# Mutating a minibinder against a gamma-glutamylcyclotransferase family protein

The target is a gamma-glutamylcyclotransferase family protein from Synechococcales.

Target sequence: MATSFEQIFVYGSLKSGRSAHHLLAGAQRQSDGWLDGVRMGRFEGYPMLWSGDQAIDGEVYRVDPALMAQLDAYEGVPNDYIRLQRQLRDGRQVWVYMHPSAGL

Starting binder: MEGVEVFSIEKAKGVYILNVSLNGYRFTFFYRPRTNTFAVVYNGDSKFTGIAAFIDAKKLKAEFSGDEEPYEFLRKHWKEVVKYLLEEIEKQ

Backbone model:
């Protein structure tokens, strides 16, 4: 049985062409998606999602447990961001890094 | 520092990302200047994947995820390691 893979939705520095995208080297990019129920803002100059009534588009990648640990460390989980499971508009289940208040 | 090799240092979103070898074992160190903290990830085989340590360089405290052999050098020398890595960051 293959290693279990998860999908992650990225909307900021991890996106293609952005400063941290290299952390996703080797991860298979999936179709882009839309995430509802959020509000885009900034935290210390960087993109951050809160719960809300807006929608954003983003990129989706397949990640294994090793890469997930690196991304959690990069995002400063759980103090700076938390990782929540959300459903994209097209029905896919993905992980999203959001402001800790979104876990209420 | 003996036993420590730094292969790269990059910065993104206010985080320094250091690719490091400790006694031949590969780690990624994520340093946050804002809190003066490191999150350390072991890049070995999948059985040892995950965060190896959280280090508070201000309070000089460290929490390790376990006592696995790849982590031995870090567990014994983390104060010297983080001091050395901070010096390497200063050179950037």
């Amino acid at each position: 049985m293959a290693t279990s893979f998860e999908q992650i939705f990225v909307y900021g520095s991890l996106k293609s062409g952005r400063s941290a995208h290299h952390l996703l080297a080797g991860a298979q990019r999936q179709s882009d998606g839309w995430l509802d129920g959020v509000r885009m803002g900034r935290f210390e100059g960087y993109p951050m999602l809160w719960s809300g009534d807006q929608a954003i588009d983003g990129e989706v990648y397949r990640v294994d447990p090793a890469l997930m640990a690196q991304l959690d460390a990069y995002e400063g989980v759980p103090n700076d961001y938390i990782r929540l499971q959300r459903q994209l508009r097209d029905g896919r289940q993905v992980w999203v890094y959001m402001h800790p208040s979104a876990g209420l | 520092m003996e036993g420590v090799e730094v292969f790269s240092i990059e910065k993104a979103k206010g985080v320094y990302i250091l690719n490091v070898s400790l006694n031949g074992y590969r780690f990624t160190f994520f340093y946050r200047p804002r809190t003066n903290t490191f999150a350390v990830v072991y890049n070995g085989d999948s059985k040892f994947t995950g965060i190896a340590a959280f280090i508070d360089a201000k309070k000089l405290k460290a929490e390790f995820s376990g006592d696995e052999e790849p982590y031995e050098f870090l567990r014994k020398h983390w104060k010297e390691v983080v001091k050395y890595l901070l010096e390497e960051i200063e050179k950037q």

All structures and binding effects here are computed predictions, not laboratory measurements.

Step 1. How does a binder with K13→L and R34→N compare with the starting design? Prediction: it binds far more weakly. In the binder's loops, K13 touches target Y46, Y74 and Y81, hydrogen-bonds to Y81 and forms a salt bridge with E75, while R34 pairs with target E44 and D80. The variant cannot be placed reliably on the target. Removing positive charges that face acidic residues is a plausible cause, though either mutation could be responsible.

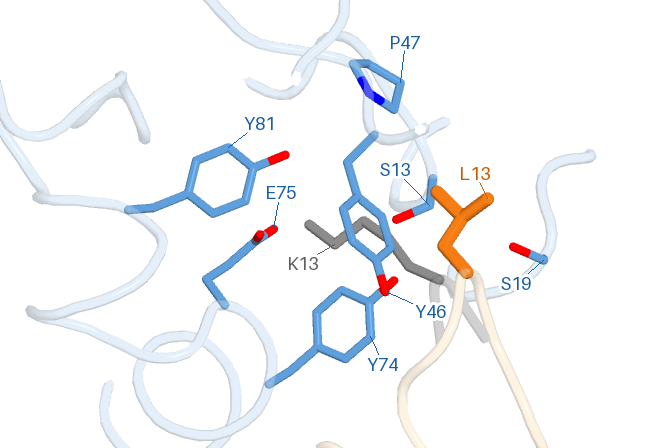
K13→L near target Y46, Y74, E75 and Y81, with the old side chain gray, the new one orange and target residues blue. Throughout, dashed lines are the polar contacts of just the one model drawn; the text counts only contacts that most of the models share.

Step 2. Does R32→S gain or lose affinity? Prediction: it loses a great deal. From the binder's third strand, R32 hydrogen-bonds to the backbone of target A73 and Y74 and makes a salt bridge with D80. Serine, short and uncharged, only grazes D80, and binder R34 also loses its bridge to target E44. Arginine's reach and charge both appear to matter.

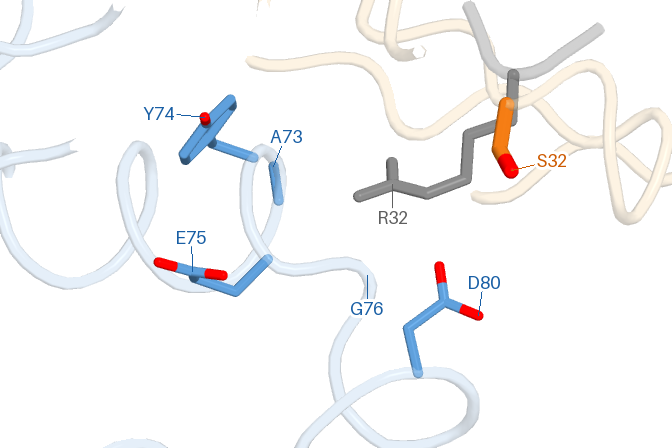
R32→S beside target A73, Y74 and D80.

Step 3. Could A12→V give the binder a tighter hold? Prediction: yes, a tighter hold. On the first strand, alanine and valine both rest against target S19, A20 and Y74. The larger valine may fill that space better, even though binder G14 loses a backbone hydrogen bond to target Y46 and binder F30 loses touch with target L23. V12 enters the working design.

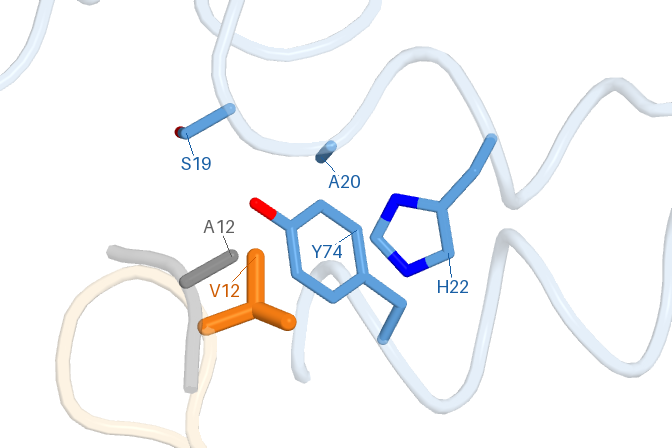
A12→V among target S19, A20 and Y74.

Step 4. With R32→K and G50→Q, does the binder hold on as well as before? Prediction: no, it holds much less well. Lysine keeps the salt bridge to target D80 but not the hydrogen bonds to the A73 and Y74 backbone. In a binder loop, Q50 adds contact with target A66 and settles against A69. Charge alone may be insufficient at position 32, although the glutamine could share the blame.

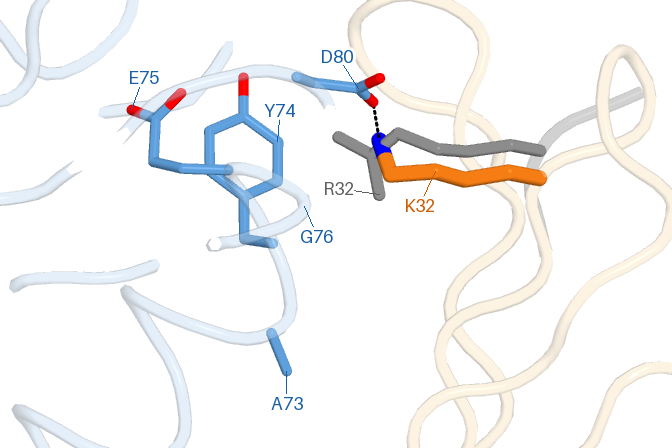
R32→K with target A73, Y74 and D80.

Step 5. What should we expect from K13→R together with F54→R? Prediction: stronger binding, probably. In the working design, K13 now contacts only target Y46. Arginine also reaches Y74 and Y81, with a salt bridge to E75 and a hydrogen bond to Y81. On the fifth strand, F54 only skims target V77, whereas R54 hydrogen-bonds to its backbone. Either new arginine could account for the gain, and both are carried forward.

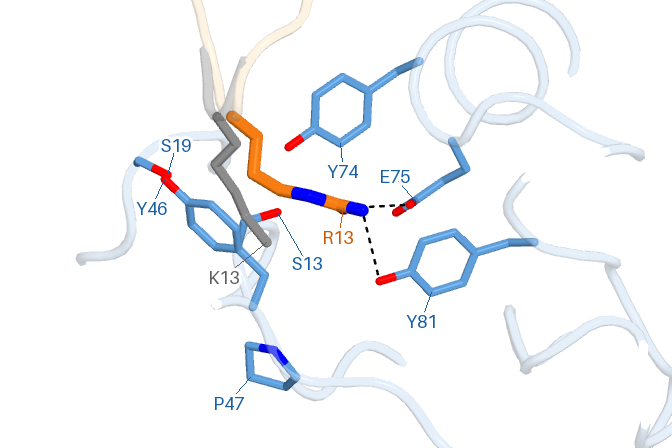
K13→R amid target Y46, Y74, E75 and Y81.

Step 6. Do F30→M and V41→A strengthen binding? Prediction: no, binding gets much weaker. Binder F30, on the third strand, lies against target Q70, A73 and Y74, and V41, on the fourth, covers A69 and Q70. No dependable bound structure emerges for the variant. Giving up a ring and a branched side chain together may leave too little support for this target helix.

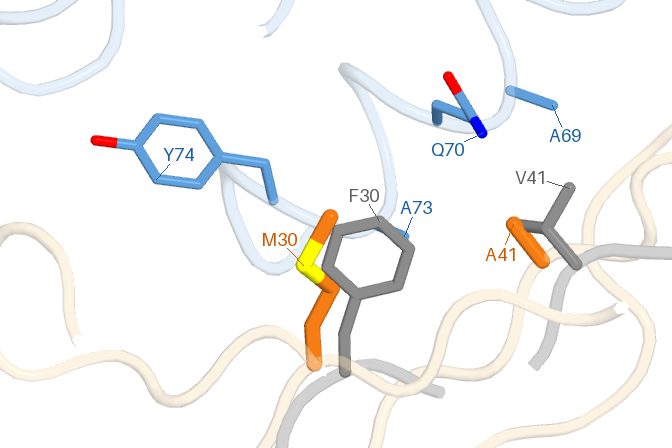
F30→M and V41→A facing target A69, Q70, A73 and Y74.

Step 7. How does the E10→L, G50→R variant bind compared with the working design? Prediction: far more weakly. On the binder's first strand, E10 leans against target H22 and hydrogen-bonds to it. Leucine cannot make that bond and hardly meets the histidine. R50, like the glycine, only brushes target A69. The lost H22 interaction is the visible change, but its effect is not separated from the arginine's.

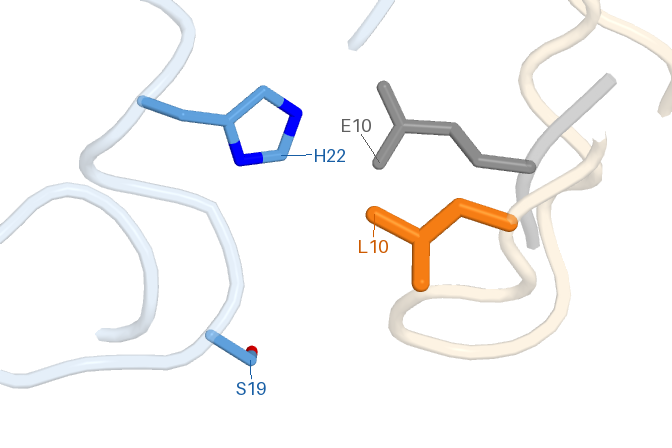
E10→L near target S19 and H22.

Step 8. Is affinity gained or lost with G14→N and K59→T? Prediction: it is gained. Both positions lie in binder loops and have no stable target contact beforehand. N14 comes just within reach of target E44, and T59 makes no lasting contact. Binder R13 picks up target S13 while no longer lying against Y81. These small shifts do not explain the gain. Both mutations join the working design.

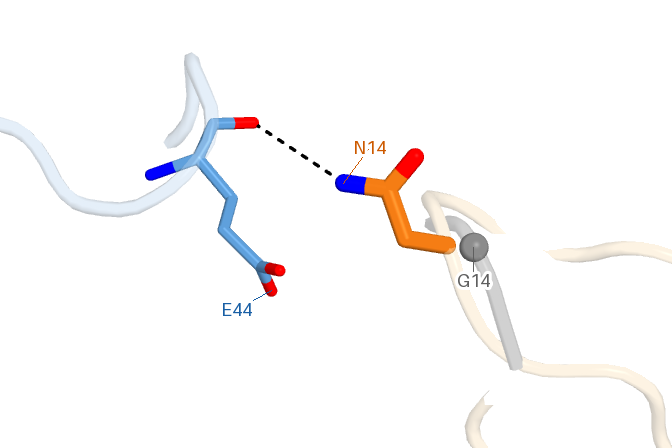
G14→N next to target E44.

Step 9. Could R13→K with F30→M tighten the hold? Prediction: no, the hold loosens. Lysine still touches target S13 and Y46, but loses Y74, the E75 salt bridge and the Y81 hydrogen bond. Methionine keeps target A73 and Y74 but lets go of Q70. Both substitutions look conservative, yet each covers less of the target, and either may contribute.

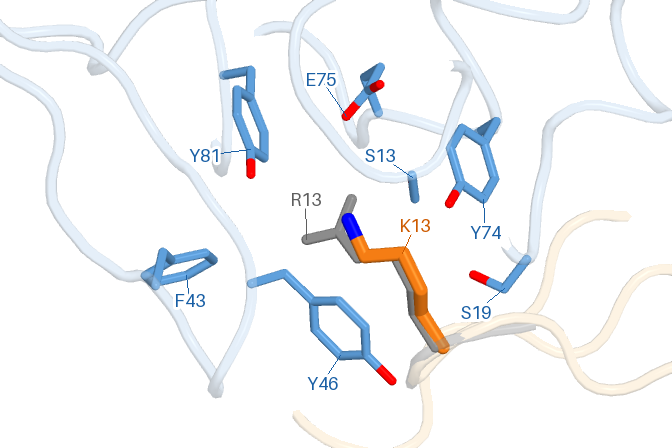
R13→K with target S13, Y46, Y74, E75 and Y81.

Step 10. Does the binder hold on as well with R13→N and V41→A? Prediction: no, far less well. Asparagine hydrogen-bonds to target S13, S19, Y46 and Y74, but gives up the links to E75 and Y81. A41 retains target Q70 and loses A69. The new hydrogen bonds apparently cannot offset the combined loss of charge and bulk.

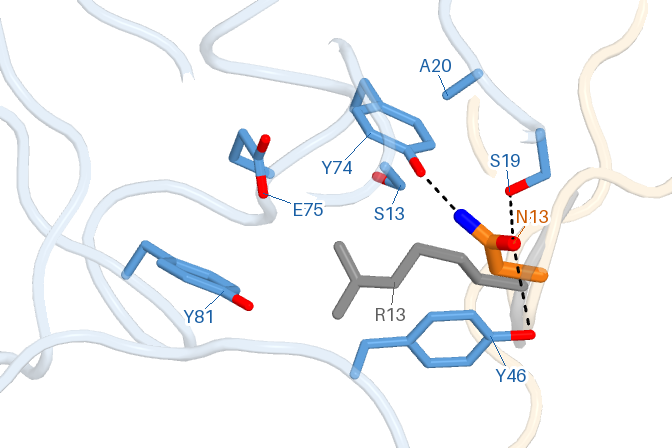
R13→N among target S13, S19, Y46, Y74 and E75.

Step 11. What would we expect from N43→D? Prediction: roughly unchanged binding. This binder loop residue hydrogen-bonds to target Q70 as either asparagine or aspartate. The two are similar in size and both accept hydrogen bonds, which probably explains the tolerance. The working design keeps N43.

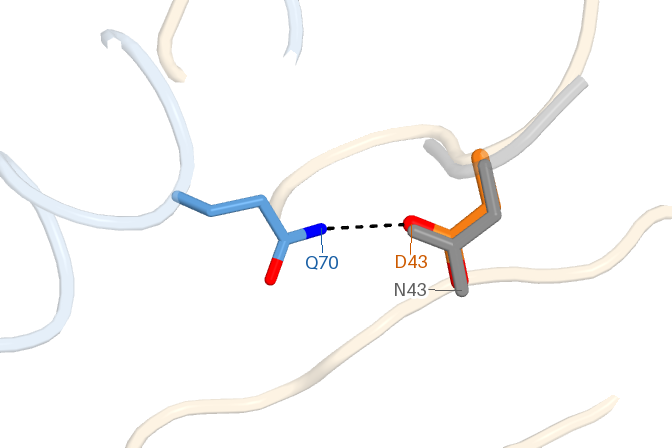
N43→D beside target Q70.

Step 12. Does pairing F30→W with R54→T strengthen binding? Prediction: no, it stays about the same. Tryptophan preserves the contacts with target Q70, A73 and Y74, reaches L23 and adds a hydrogen bond to Q70. Threonine loses the bond to the target V77 backbone. A gain may be cancelling a loss, or both changes may matter little. Neither is adopted.

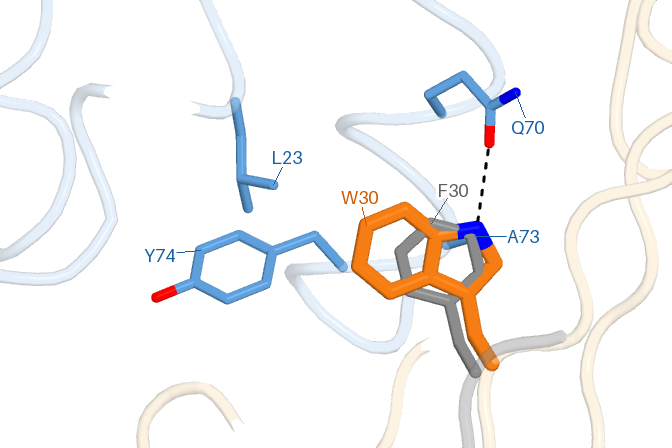
F30→W against target L23, Q70, A73 and Y74.

Step 13. How does binding with A39→G and G50→D compare with the working design? Prediction: it is weaker. Binder A39, on the fourth strand, sets its methyl group against target A73, a contact that glycine loses. D50 remains at the fringe of target A69, and binder T28 and F30 both disengage from target Q70. The missing methyl may unsettle the fit along the helix, though the aspartate could also be costly.

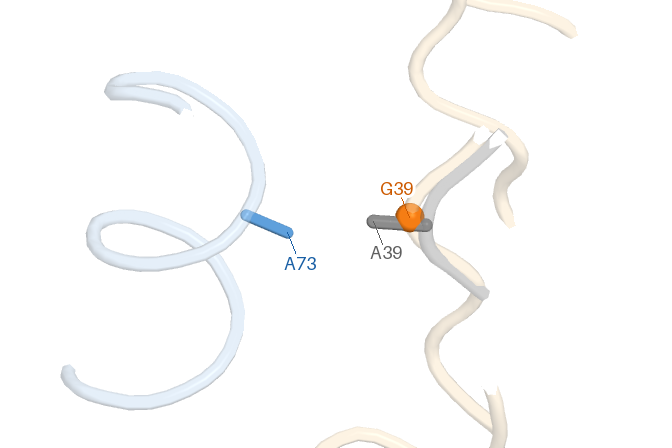
A39→G opposite target A73.

Step 14. Do V15→M and R54→W gain or lose affinity? Prediction: they lose a lot. On the binder's second strand, methionine makes fuller contact with target Y74 than valine does. Tryptophan forfeits the V77 backbone bond, and binder R13 loses its bond to target Y81. The threonine variant also lacked the V77 bond without an overall penalty, so poorly accommodated bulk at either position is a possible explanation.

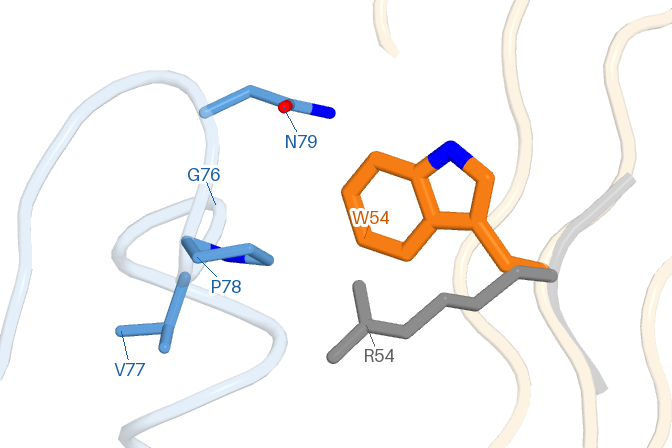
R54→W near target G76, V77, P78 and N79.

Step 15. Could R13→S and F30→L give a tighter hold? Prediction: no, a much looser one. Serine stays against target Y46 and Y74 and hydrogen-bonds to Y74, but no longer engages E75 or Y81. Leucine touches target A73 and Y74 without Q70. Both sites lose contacts, so this pair cannot show which matters more.

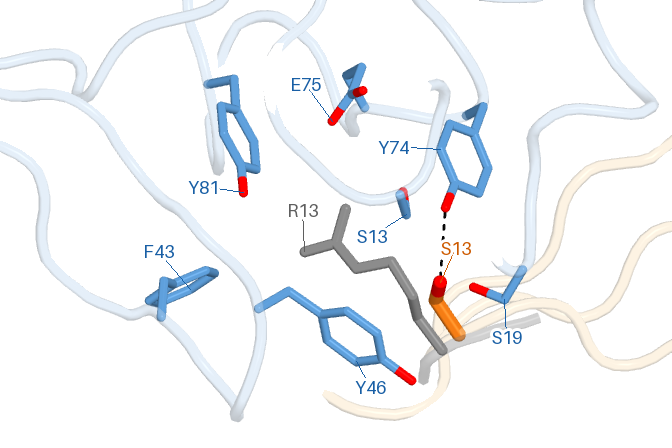
R13→S with target Y46, Y74, E75 and Y81.

Step 16. With F30→L alone, does the binder hold on as well as before? Prediction: no, much less well. Leucine again keeps target A73 and Y74 and misses Q70. This mutation is enough for a large drop, so the previous step says little about serine. Being hydrophobic seems insufficient at position 30, where a broad aromatic ring spans more of the helix.

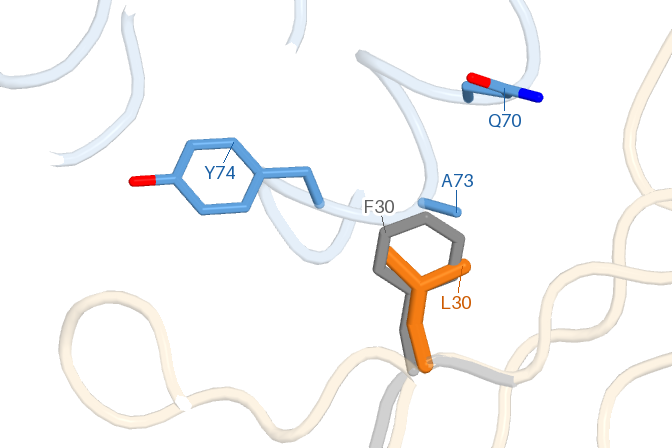
F30→L facing target Q70, A73 and Y74.

Step 17. What should we expect from E10→Y plus V15→A? Prediction: much weaker binding, most likely. Tyrosine still touches and hydrogen-bonds to target H22, and A15, like valine, has only glancing contact with target Y74. Elsewhere, binder T28 and R32 lose hydrogen bonds to target Q70 and A73, respectively. The mutated sites' contacts do not explain the drop, but preserving a bond to H22 is evidently no guarantee.

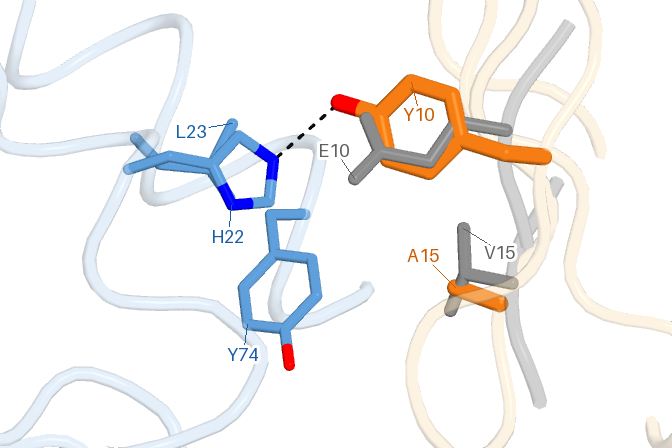
E10→Y and V15→A near target H22, L23 and Y74.

Step 18. Do I17→K and F30→L strengthen binding? Prediction: no, it weakens sharply. On the binder's second strand, lysine keeps isoleucine's contact with target L23, though it brings a charge near that nonpolar side chain. L30 again misses target Q70, and binder R13 and R32 lose hydrogen bonds to target Y81 and A73, respectively. Since F30→L is so costly alone, lysine's own effect remains unclear.

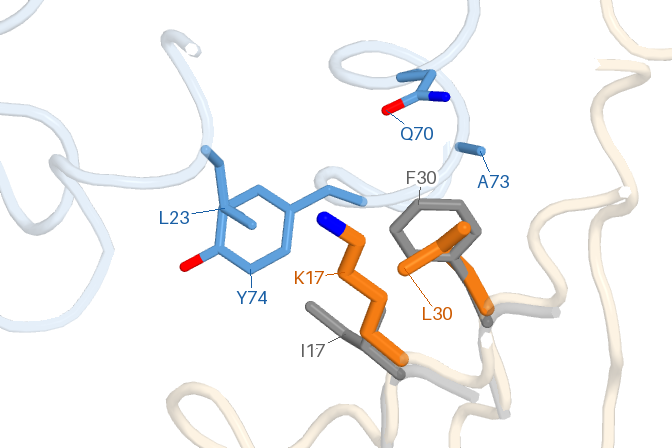
F30→L and I17→K with target L23, Q70, A73 and Y74.

The best design overall is the one from step 8, carrying A12→V, K13→R, G14→N, F54→R and K59→T. It is predicted to bind far better than the starting design, with a confidently modelled interface.

Final binder: MEGVEVFSIEKVRNVYILNVSLNGYRFTFFYRPRTNTFAVVYNGDSKFTGIAARIDAKTLKAEFSGDEEPYEFLRKHWKEVVKYLLEEIEKQ

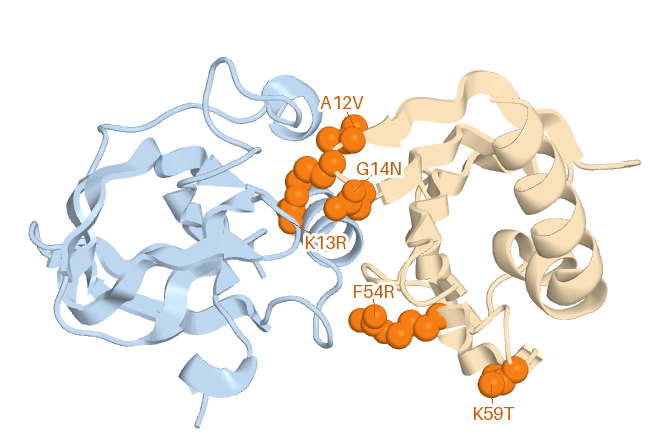
The whole final complex, with the target pale blue, the binder pale orange and side chains that differ from the start shown as orange spheres.

What does this target want from a binder? The predictions favor close coverage of its helix around A69, Q70, A73 and Y74. Binder position 30 does best with an aromatic ring: phenylalanine, or possibly tryptophan, which was tried only alongside R54→T. Binder A39, V41 and I51 supply nonpolar contact along the same helix, while T28 and N43 hydrogen-bond to target Q70, with aspartate tolerated at 43. Nearby, valine is favored over alanine at binder position 12, against target A20 and Y74.

Around this patch, the predictions favor long, positively charged side chains that also donate hydrogen bonds. Binder R32 links the target's A73 and Y74 backbone to D80, R13 engages E75 and the surrounding tyrosines, and R34 pairs with E44 and D80. Binder E10 at target H22 and I17 at target L23 are reasonable to retain, while the individual value of R54, N14 and T59 is unresolved.

The clearest things to avoid are serine at binder position 32 and leucine at 30, each a large predicted loss by itself. Replacing R13, R34 or E10, trimming A39 or V41, altering V15 or G50, and putting tryptophan at 54 all fare poorly too, but only in paired mutations, so those warnings are less certain.